The target is a BolA-like protein from Legionellales, or possibly one domain of it.

Target sequence: MLKNEEIEQQFKAIDDVFYVKVDGDGYHYQITIVSDIFLNKPKVARQQWVYAQLKELITTGKLHAINMKTWTKEEWGGQHG

Starting nanobody, numbered sequentially along the chain: QVQLQESGGGLVEAGGSLRLSCLGSGLTSSNNGVGWFRQAPGKEREFVASINLEKDVTNYADSVKGRFTISRDNAKNTVYLQMSSLKPEDTAVYYCAGPGPGPGPVWGQGTQVTVSS

Predicted starting complex, target first:
């Protein structure tokens, strides 16, 4: 069972990642990533970038049920909490 | 999760300086980012500055680069925005944003900054 903190660490080492939050029960995960690397990118491209960071975990079967929110800092600031 | 409280706003002449504070329990103990945003009357809320608390990586909107500095004091659970060389176009309500229980930010009530010419 993969801990939420282990998933978060994949992203916290990346300088361009402003915010990461992982909510998961060990089977289904909600991953929120806030980064301006998403500027001018459609949702599919943003998700592909996230999957690329998790490639090893996904290909070895440790991680497989992921929902994503992928926001720029401005978009994150537009959320009402 | 944290209730945030901004302070330090006020009326200042163009060219002047202010330091804003964002206080919140647990605000600086997270490895997530904290940011300042602002909203002028009739305009959308816009990004001003951010700090990544893991590595102290800072970022600024182009309109404030070289004039504003974001910093933190973990012992006081406080993030600061030092504003210098203020211009009338910096007039806005300034909000801090931090980690919340959901994916979106937790906001404070805001602090008014008014820059007179």
């Amino acid at each position: 069972m993969l801990k939420n903190e282990e998933i978060e660490q994949q992203f916290k080492a990346i300088d361009d990642v402003f915010y990461v939050k992982v909510d998961g029960d060990g089977y289904h995960y909600q991953i929120t990533i806030v980064s301006d690397i998403f500027l001018n990118k459609p949702k599919v491209a943003r998700q592909q970038w996230v999957y690329a960071q998790l490639k090893e975990l996904i290909t070895t079967g440790k991680l497989h049920a992921i929902n994503m929110k992928t926001w720029t800092k401005e978009e994150w600031g537009g959320q009402h909490g | 999760q944290v209730q945030l409280q901004e302070s330090g706003g006020g009326l200042v002449e163009a060219g002047g300086s202010l330091r804003l504070s964002c206080l919140g329990s647990g605000l600086t103990s997270s490895n997530n980012g904290v940011g300042w945003f602002r909203q002028a009357p009739g305009k959308e809320r816009e990004f001003v500055a951010s700090i990544n608390l893991e590595k102290d990586v800072t970022n600024y909107a182009d309109s404030v680069k070289g004039r504003f500095t974001i910093s933190r004091d973990n012992a006081k659970n406080t993030v600061y925005l030092q504003m210098s060389s203020l211009k009338p176009e910096d007039t806005a309500v300034y909000y801090c944003a931090g980690p919340g229980p959901g994916p979106g930010p937790v906001w404070g009530q805001g602090t008014q900054v008014t820059v007179s010419s």

Every structure and outcome here is a computer prediction, and none has been checked by experiment.

## Trial 1: Val57→Lys

What does Val57→Lys, in the binder's CDR2, do to the starting design? Predicted binding stays about the same. Valine only grazes the target's Asp15, whereas lysine lies against it and forms a salt bridge with Asp16. The charges match, but an exposed ion pair may gain little over contact with water. The starting design remains the baseline.

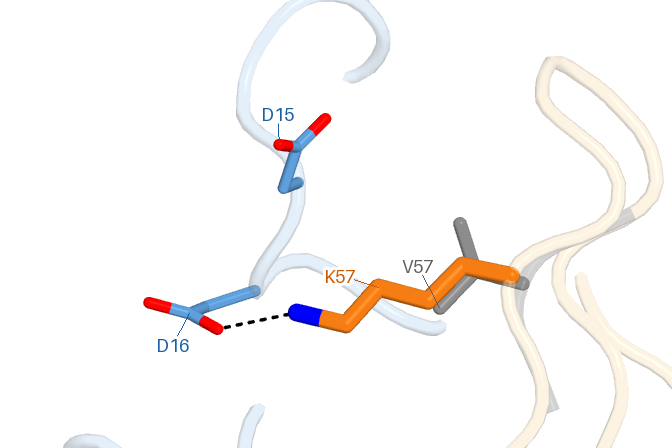
Val57→Lys beside Asp15 and Asp16, with the old side chain gray, the new one orange and the target's residues blue. Each close-up shows one of several predicted models, with close polar atoms joined by dashes; a bond that most other predictions lack is treated as absent in the text.

## Trial 2: Gly33→Trp and Pro105→Ser

How does the binder fare with Gly33→Trp in CDR1 and Pro105→Ser in CDR3? It is predicted to bind far more weakly. In the baseline, Gly33 makes a backbone hydrogen bond with the target's Phe18, and Pro105 rests on the target's Trp76 and Gln79. The variant cannot be placed reliably on the target. Added bulk or the lost proline ring could be responsible, and neither mutation is kept.

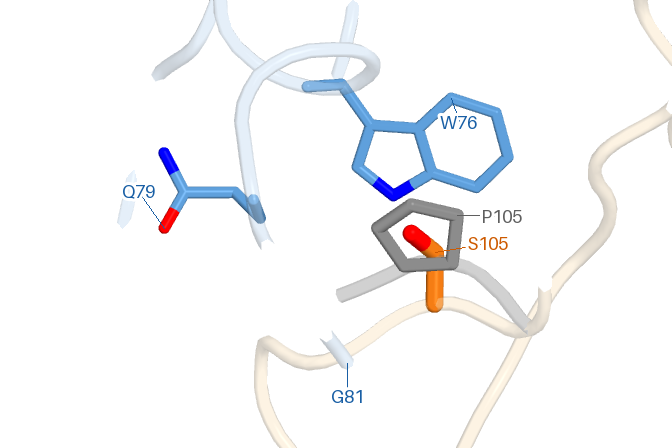
Pro105→Ser near the target's Trp76, Gln79 and Gly81, with the variant laid onto the earlier design's pose.

## Trial 3: Gly102→Ser

Does Gly102→Ser in CDR3 make a difference? The prediction shows no real change in binding. Glycine brushes the target's Tyr19 and Lys21, while serine hydrogen-bonds to the backbone of Gly81 at the target's C-terminus. A bond to a potentially mobile chain end may be worth little. The baseline keeps its glycine.

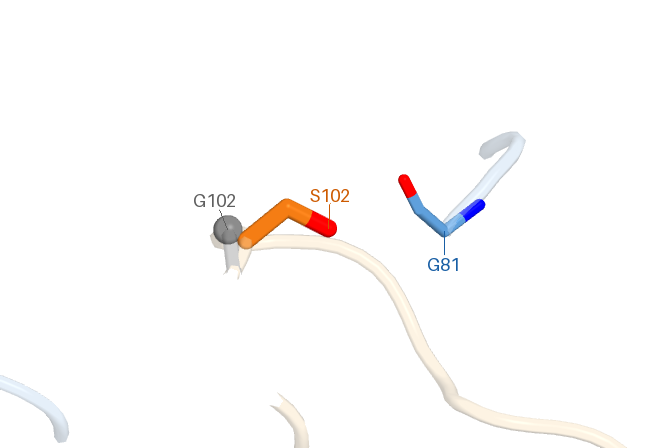
Gly102→Ser beside the target's Gly81.

## Trial 4: Gly33→Pro and Val57→Lys

What happens when Gly33→Pro is paired with Val57→Lys? This design is predicted to bind more tightly. Proline gives up glycine's backbone hydrogen bond to the target's Phe18 but lays its ring against both Phe18 and Tyr19, and Lys57 forms a salt bridge with the target's Asp15. The binder's Phe47 also reaches Phe18, while its Phe37 and Ser50 lose their contacts with the target's Lys73.

Since Lys57 alone changed little, the gain probably comes from proline's nonpolar fit against the aromatic pair, or from the mutations working together. Both enter the baseline.

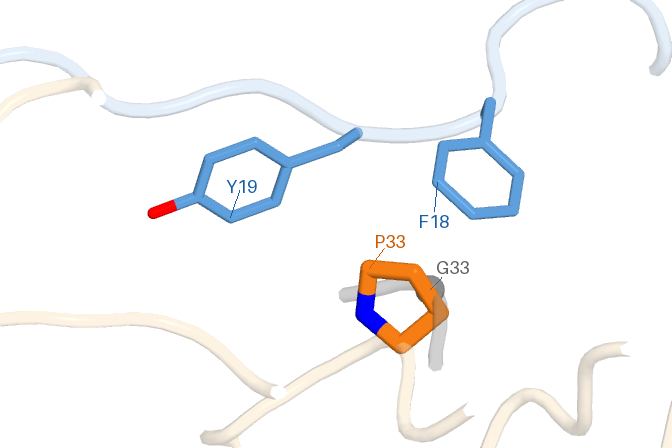
Gly33→Pro against the target's Phe18 and Tyr19.

## Trial 5: Pro33→Tyr

How does Pro33→Tyr compare at the same CDR1 position? With tyrosine, the binder is expected to bind more weakly. Both residues contact the target's Phe18 and Tyr19, so the list of partners does not explain the loss. Proline's compact shape, or its restraint on the backbone, may suit the site better. Pro33 stays.

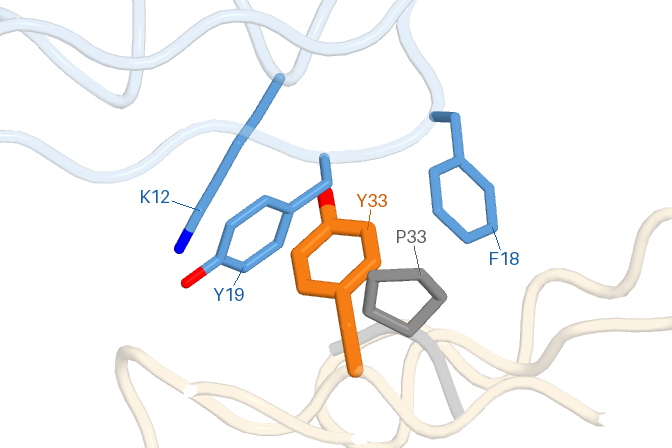
Pro33→Tyr near the target's Lys12, Phe18 and Tyr19.

## Trial 6: Ser50→Tyr and Gly102→Phe

What comes of Ser50→Tyr in CDR2 together with Gly102→Phe in CDR3? Much weaker binding is predicted. The baseline's Ser50 sits against the target's Phe18, and its Gly102 just reaches the target's Lys21. With aromatic rings in both places, no dependable binding arrangement emerges. Crowding is plausible, though it cannot be pinned on either mutation, and both are dropped.

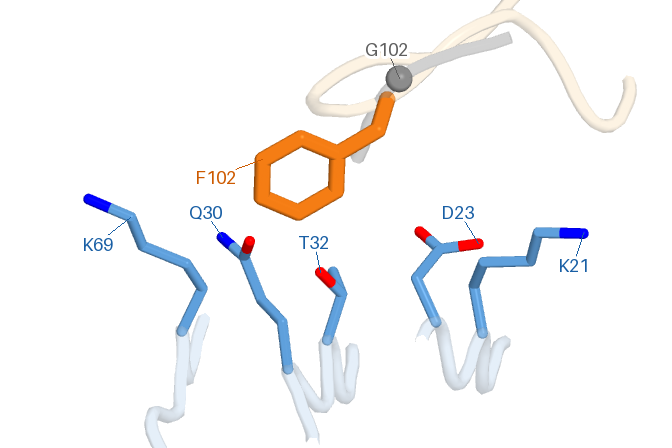
Gly102→Phe near the target's Lys21, Asp23, Gln30, Thr32 and Lys69.

## Trial 7: Gly104→Trp

What is the effect of Gly104→Trp in CDR3? The variant is predicted to bind more weakly. Glycine skims the target's Trp71, Trp76, Gln79 and Gly81, and tryptophan presses more fully on Trp71, Gln79 and Gly81. More contact therefore need not help. Between two prolines, glycine may allow a backbone shape that tryptophan adopts less easily. The baseline is unchanged.

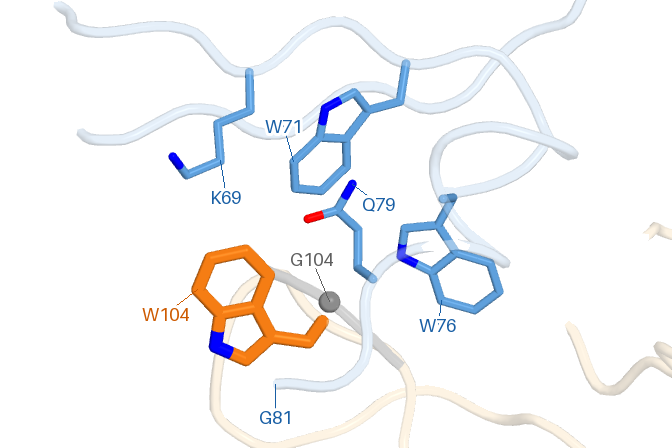
Gly104→Trp among the target's Lys69, Trp71, Trp76, Gln79 and Gly81.

## Trial 8: Gly100→Tyr

How does CDR3 respond to Gly100→Tyr? Predicted binding weakens. Glycine lightly touches the target's Tyr19 and Lys21, but tyrosine finds no lasting partner. Elsewhere, the binder's Phe47 leaves the target's Phe18, and its Trp107 loses a hydrogen bond to the backbone of the target's Gln79. The mutation seems to shift how the binder sits, and Gly100 is retained.

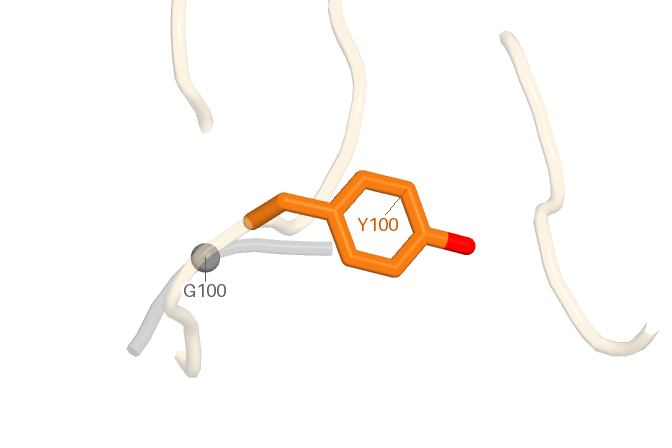
Gly100→Tyr, with no target residue close enough to be drawn.

## Trial 9: Asn32→Gly and Ser50→Thr

Where do Asn32→Gly in CDR1 and Ser50→Thr in CDR2 take the design? Together they are predicted to make it bind more weakly. Asn32 has no consistent target contact in this baseline, and glycine only grazes the target's Tyr19. Threonine meets the target's Phe18 as serine does, but the binder's Phe47 loses both Phe18 and its backbone hydrogen bond to the target's Glu74. A looser CDR1 or threonine's extra methyl group could be the cause. Neither mutation is carried forward.

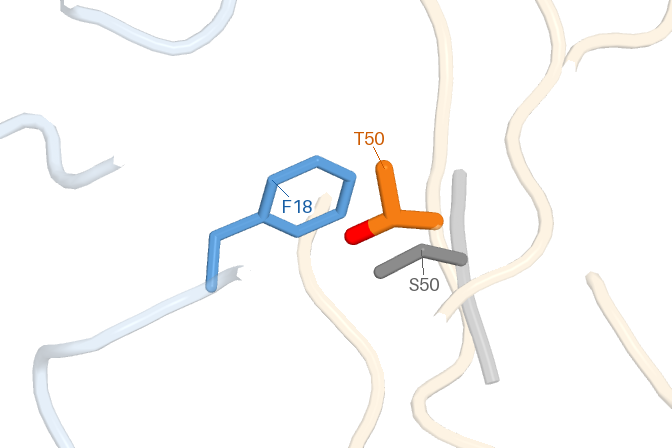
Ser50→Thr beside the target's Phe18.

## Trial 10: Ser50→Ala

What about Ser50→Ala on its own? The binder is now predicted to bind more tightly. Alanine keeps serine's contact with the target's Phe18, and no new partner accounts for the gain. However, serine's hydrogen bond to the target's Lys73 disappeared in trial 4, so removing a hydroxyl left unpaired beside a nonpolar ring may be the benefit. Ala50 joins Pro33 and Lys57 in the baseline.

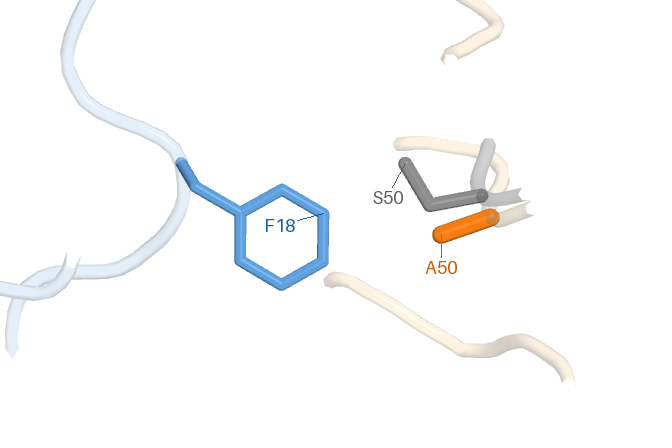
Ser50→Ala beside the target's Phe18.

## Trial 11: Pro103→Val

Does Pro103→Val in CDR3 alter the picture? Valine is expected to bind more weakly than proline. Each nestles against the target's Thr32, Lys69 and Trp71 and makes a backbone hydrogen bond to its Trp76. With the partners unchanged, the difference may lie in proline's ring, which limits backbone motion and could hold the loop ready to bind. The baseline keeps Pro103.

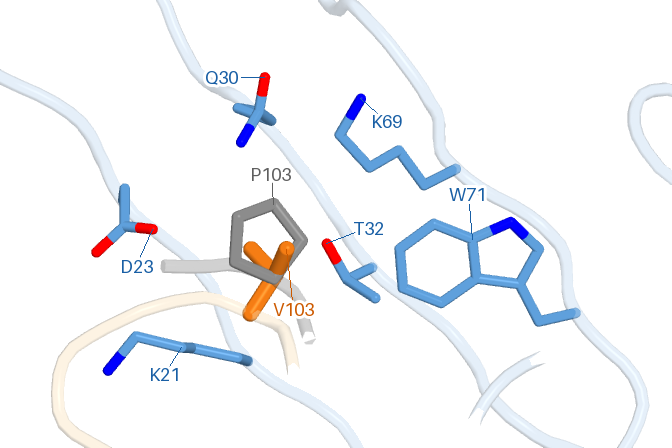
Pro103→Val near the target's Lys21, Asp23, Gln30, Thr32, Lys69 and Trp71.

## Trial 12: Pro105→Tyr

What follows from Pro105→Tyr, further along CDR3? The design is predicted to bind far more weakly. In the baseline, proline lies on the target's Trp76 and Gln79 and shares a backbone hydrogen bond with its Gly81. The tyrosine variant settles into no trustworthy pose. Proline's shape may be what matters, which would also fit the result with serine in trial 2, although that had a second mutation. Pro105 stays.

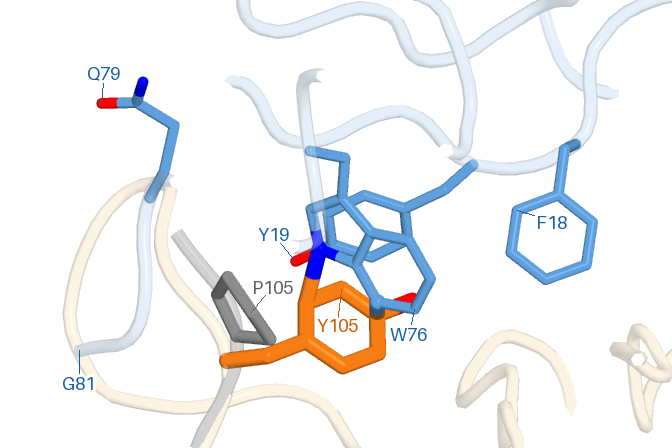
Pro105→Tyr near the target's Phe18, Tyr19, Trp76, Gln79 and Gly81.

## Trial 13: Pro103→Tyr

How does the design take Pro103→Tyr? Predicted binding falls sharply. Tyrosine keeps the contacts with the target's Thr32, Lys69 and Trp71, adds Gln30 and hydrogen-bonds to Asp23, but loses the backbone bond to Trp76. The binder's Ala97 gains contact with Trp76, while its Phe47 leaves Phe18 and its Pro105 and Trp107 lose their hydrogen bonds to the target's tail. As with valine, losing proline may be costly, and the larger ring seems to displace other contacts too. The mutation is discarded.

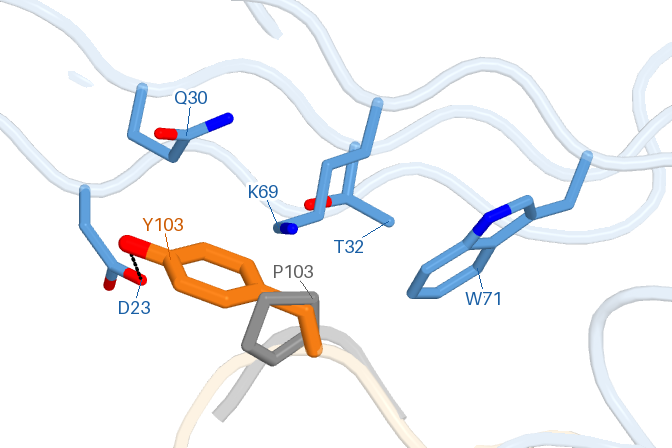
Pro103→Tyr among the target's Asp23, Gln30, Thr32, Lys69 and Trp71.

## Trial 14: Lys57→Ile

What does Lys57→Ile do in CDR2? The isoleucine variant is predicted to bind more weakly. Lysine's salt bridge with the target's Asp15 is gone, and the uncharged replacement makes no consistent contact. Although lysine was no better than valine in the starting design, its charge appears useful in the current one, perhaps because the binder sits differently with Pro33. Lys57 remains.

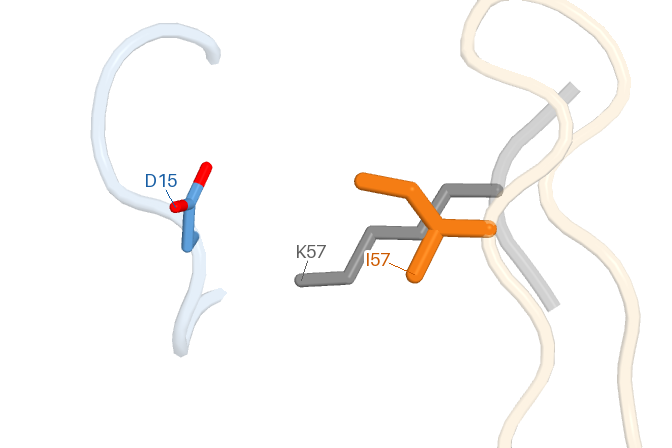
Lys57→Ile near the target's Asp15.

## Trial 15: Asn31→Ser

How does Asn31→Ser in CDR1 affect the design? Tighter binding is predicted. Neither residue holds a steady contact with the target here, so the effect is probably indirect. In CDR2, Lys55 gains hydrogen bonds to the backbone of the target's Ile14 and Val17, and Asn59 comes to rest on the target's Phe18. The smaller side chain may let the neighboring loops settle differently. Ser31 becomes part of the baseline.

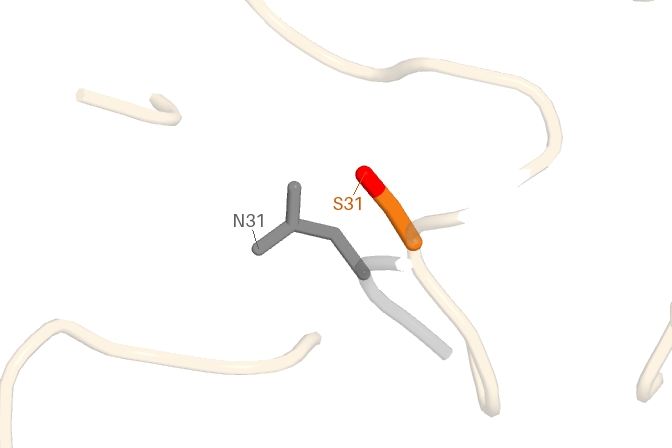
Asn31→Ser, with no target residue near enough to be drawn.

## Trial 16: Pro99→Phe

What does Pro99→Phe bring to CDR3? The variant is expected to bind much more weakly. Proline lies against the target's Tyr19, whereas with phenylalanine no reliable complex is found. The larger ring may not fit, or the loop may need proline's stiffness. The baseline stands.

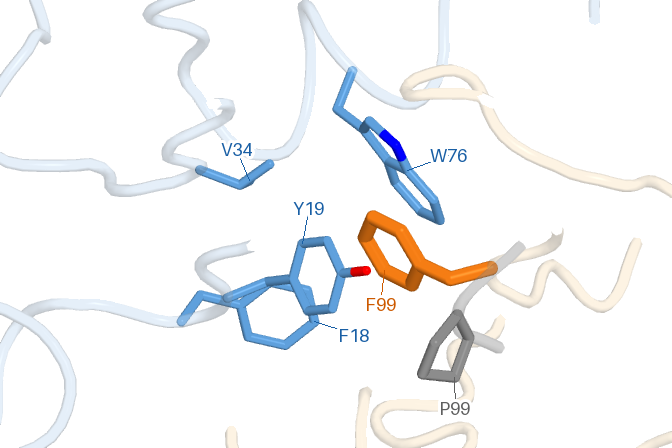
Pro99→Phe near the target's Phe18, Tyr19, Val34 and Trp76.

## The resulting design

The best design carries Asn31→Ser, Gly33→Pro, Ser50→Ala and Val57→Lys. It is predicted to bind far more tightly than the starting nanobody, and its modelled interface is a confident one.

Final sequence: QVQLQESGGGLVEAGGSLRLSCLGSGLTSSSNPVGWFRQAPGKEREFVAAINLEKDKTNYADSVKGRFTISRDNAKNTVYLQMSSLKPEDTAVYYCAGPGPGPGPVWGQGTQVTVSS

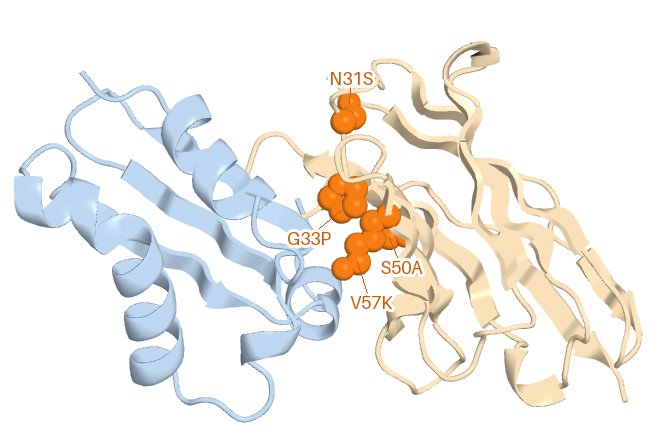
The whole final complex, with the target pale blue, the binder pale orange and the side chains that differ from the start as orange spheres.

## What this target wants

The predictions favor close, largely nonpolar packing around the target's Phe18 and Tyr19, supplied by the binder's Pro33, Phe47, Ala50, Asn59 and Pro99. Positions 33 and 50 do best with compact side chains that carry no polar group.

They also favor keeping the proline and glycine pattern of CDR3. Pro103 fits against the target's Thr32, Lys69 and Trp71, and Pro105 against Trp76 and Gln79, with backbone hydrogen bonds securing both. Aromatic framework residues extend this surface: Phe37 meets the target's Trp76 and Gly77, Phe47 its Lys73 and Glu74, and Trp107 its Gly77 and Gln79.

Around the target's residues 12 to 17, the modelled interface calls for charged partners from CDR2. Lys57 pairs with Asp15, Glu54 pairs with Lys12, and Lys55 hydrogen-bonds to the target's backbone. In CDR1, serine is preferred to asparagine at position 31, even without a steady contact of its own.

The predictions argue against removing the charge at position 57, replacing the interface prolines, or adding large aromatic side chains to the loops. Every variant with a new aromatic residue is predicted to bind more weakly, even where the ring makes extra contacts.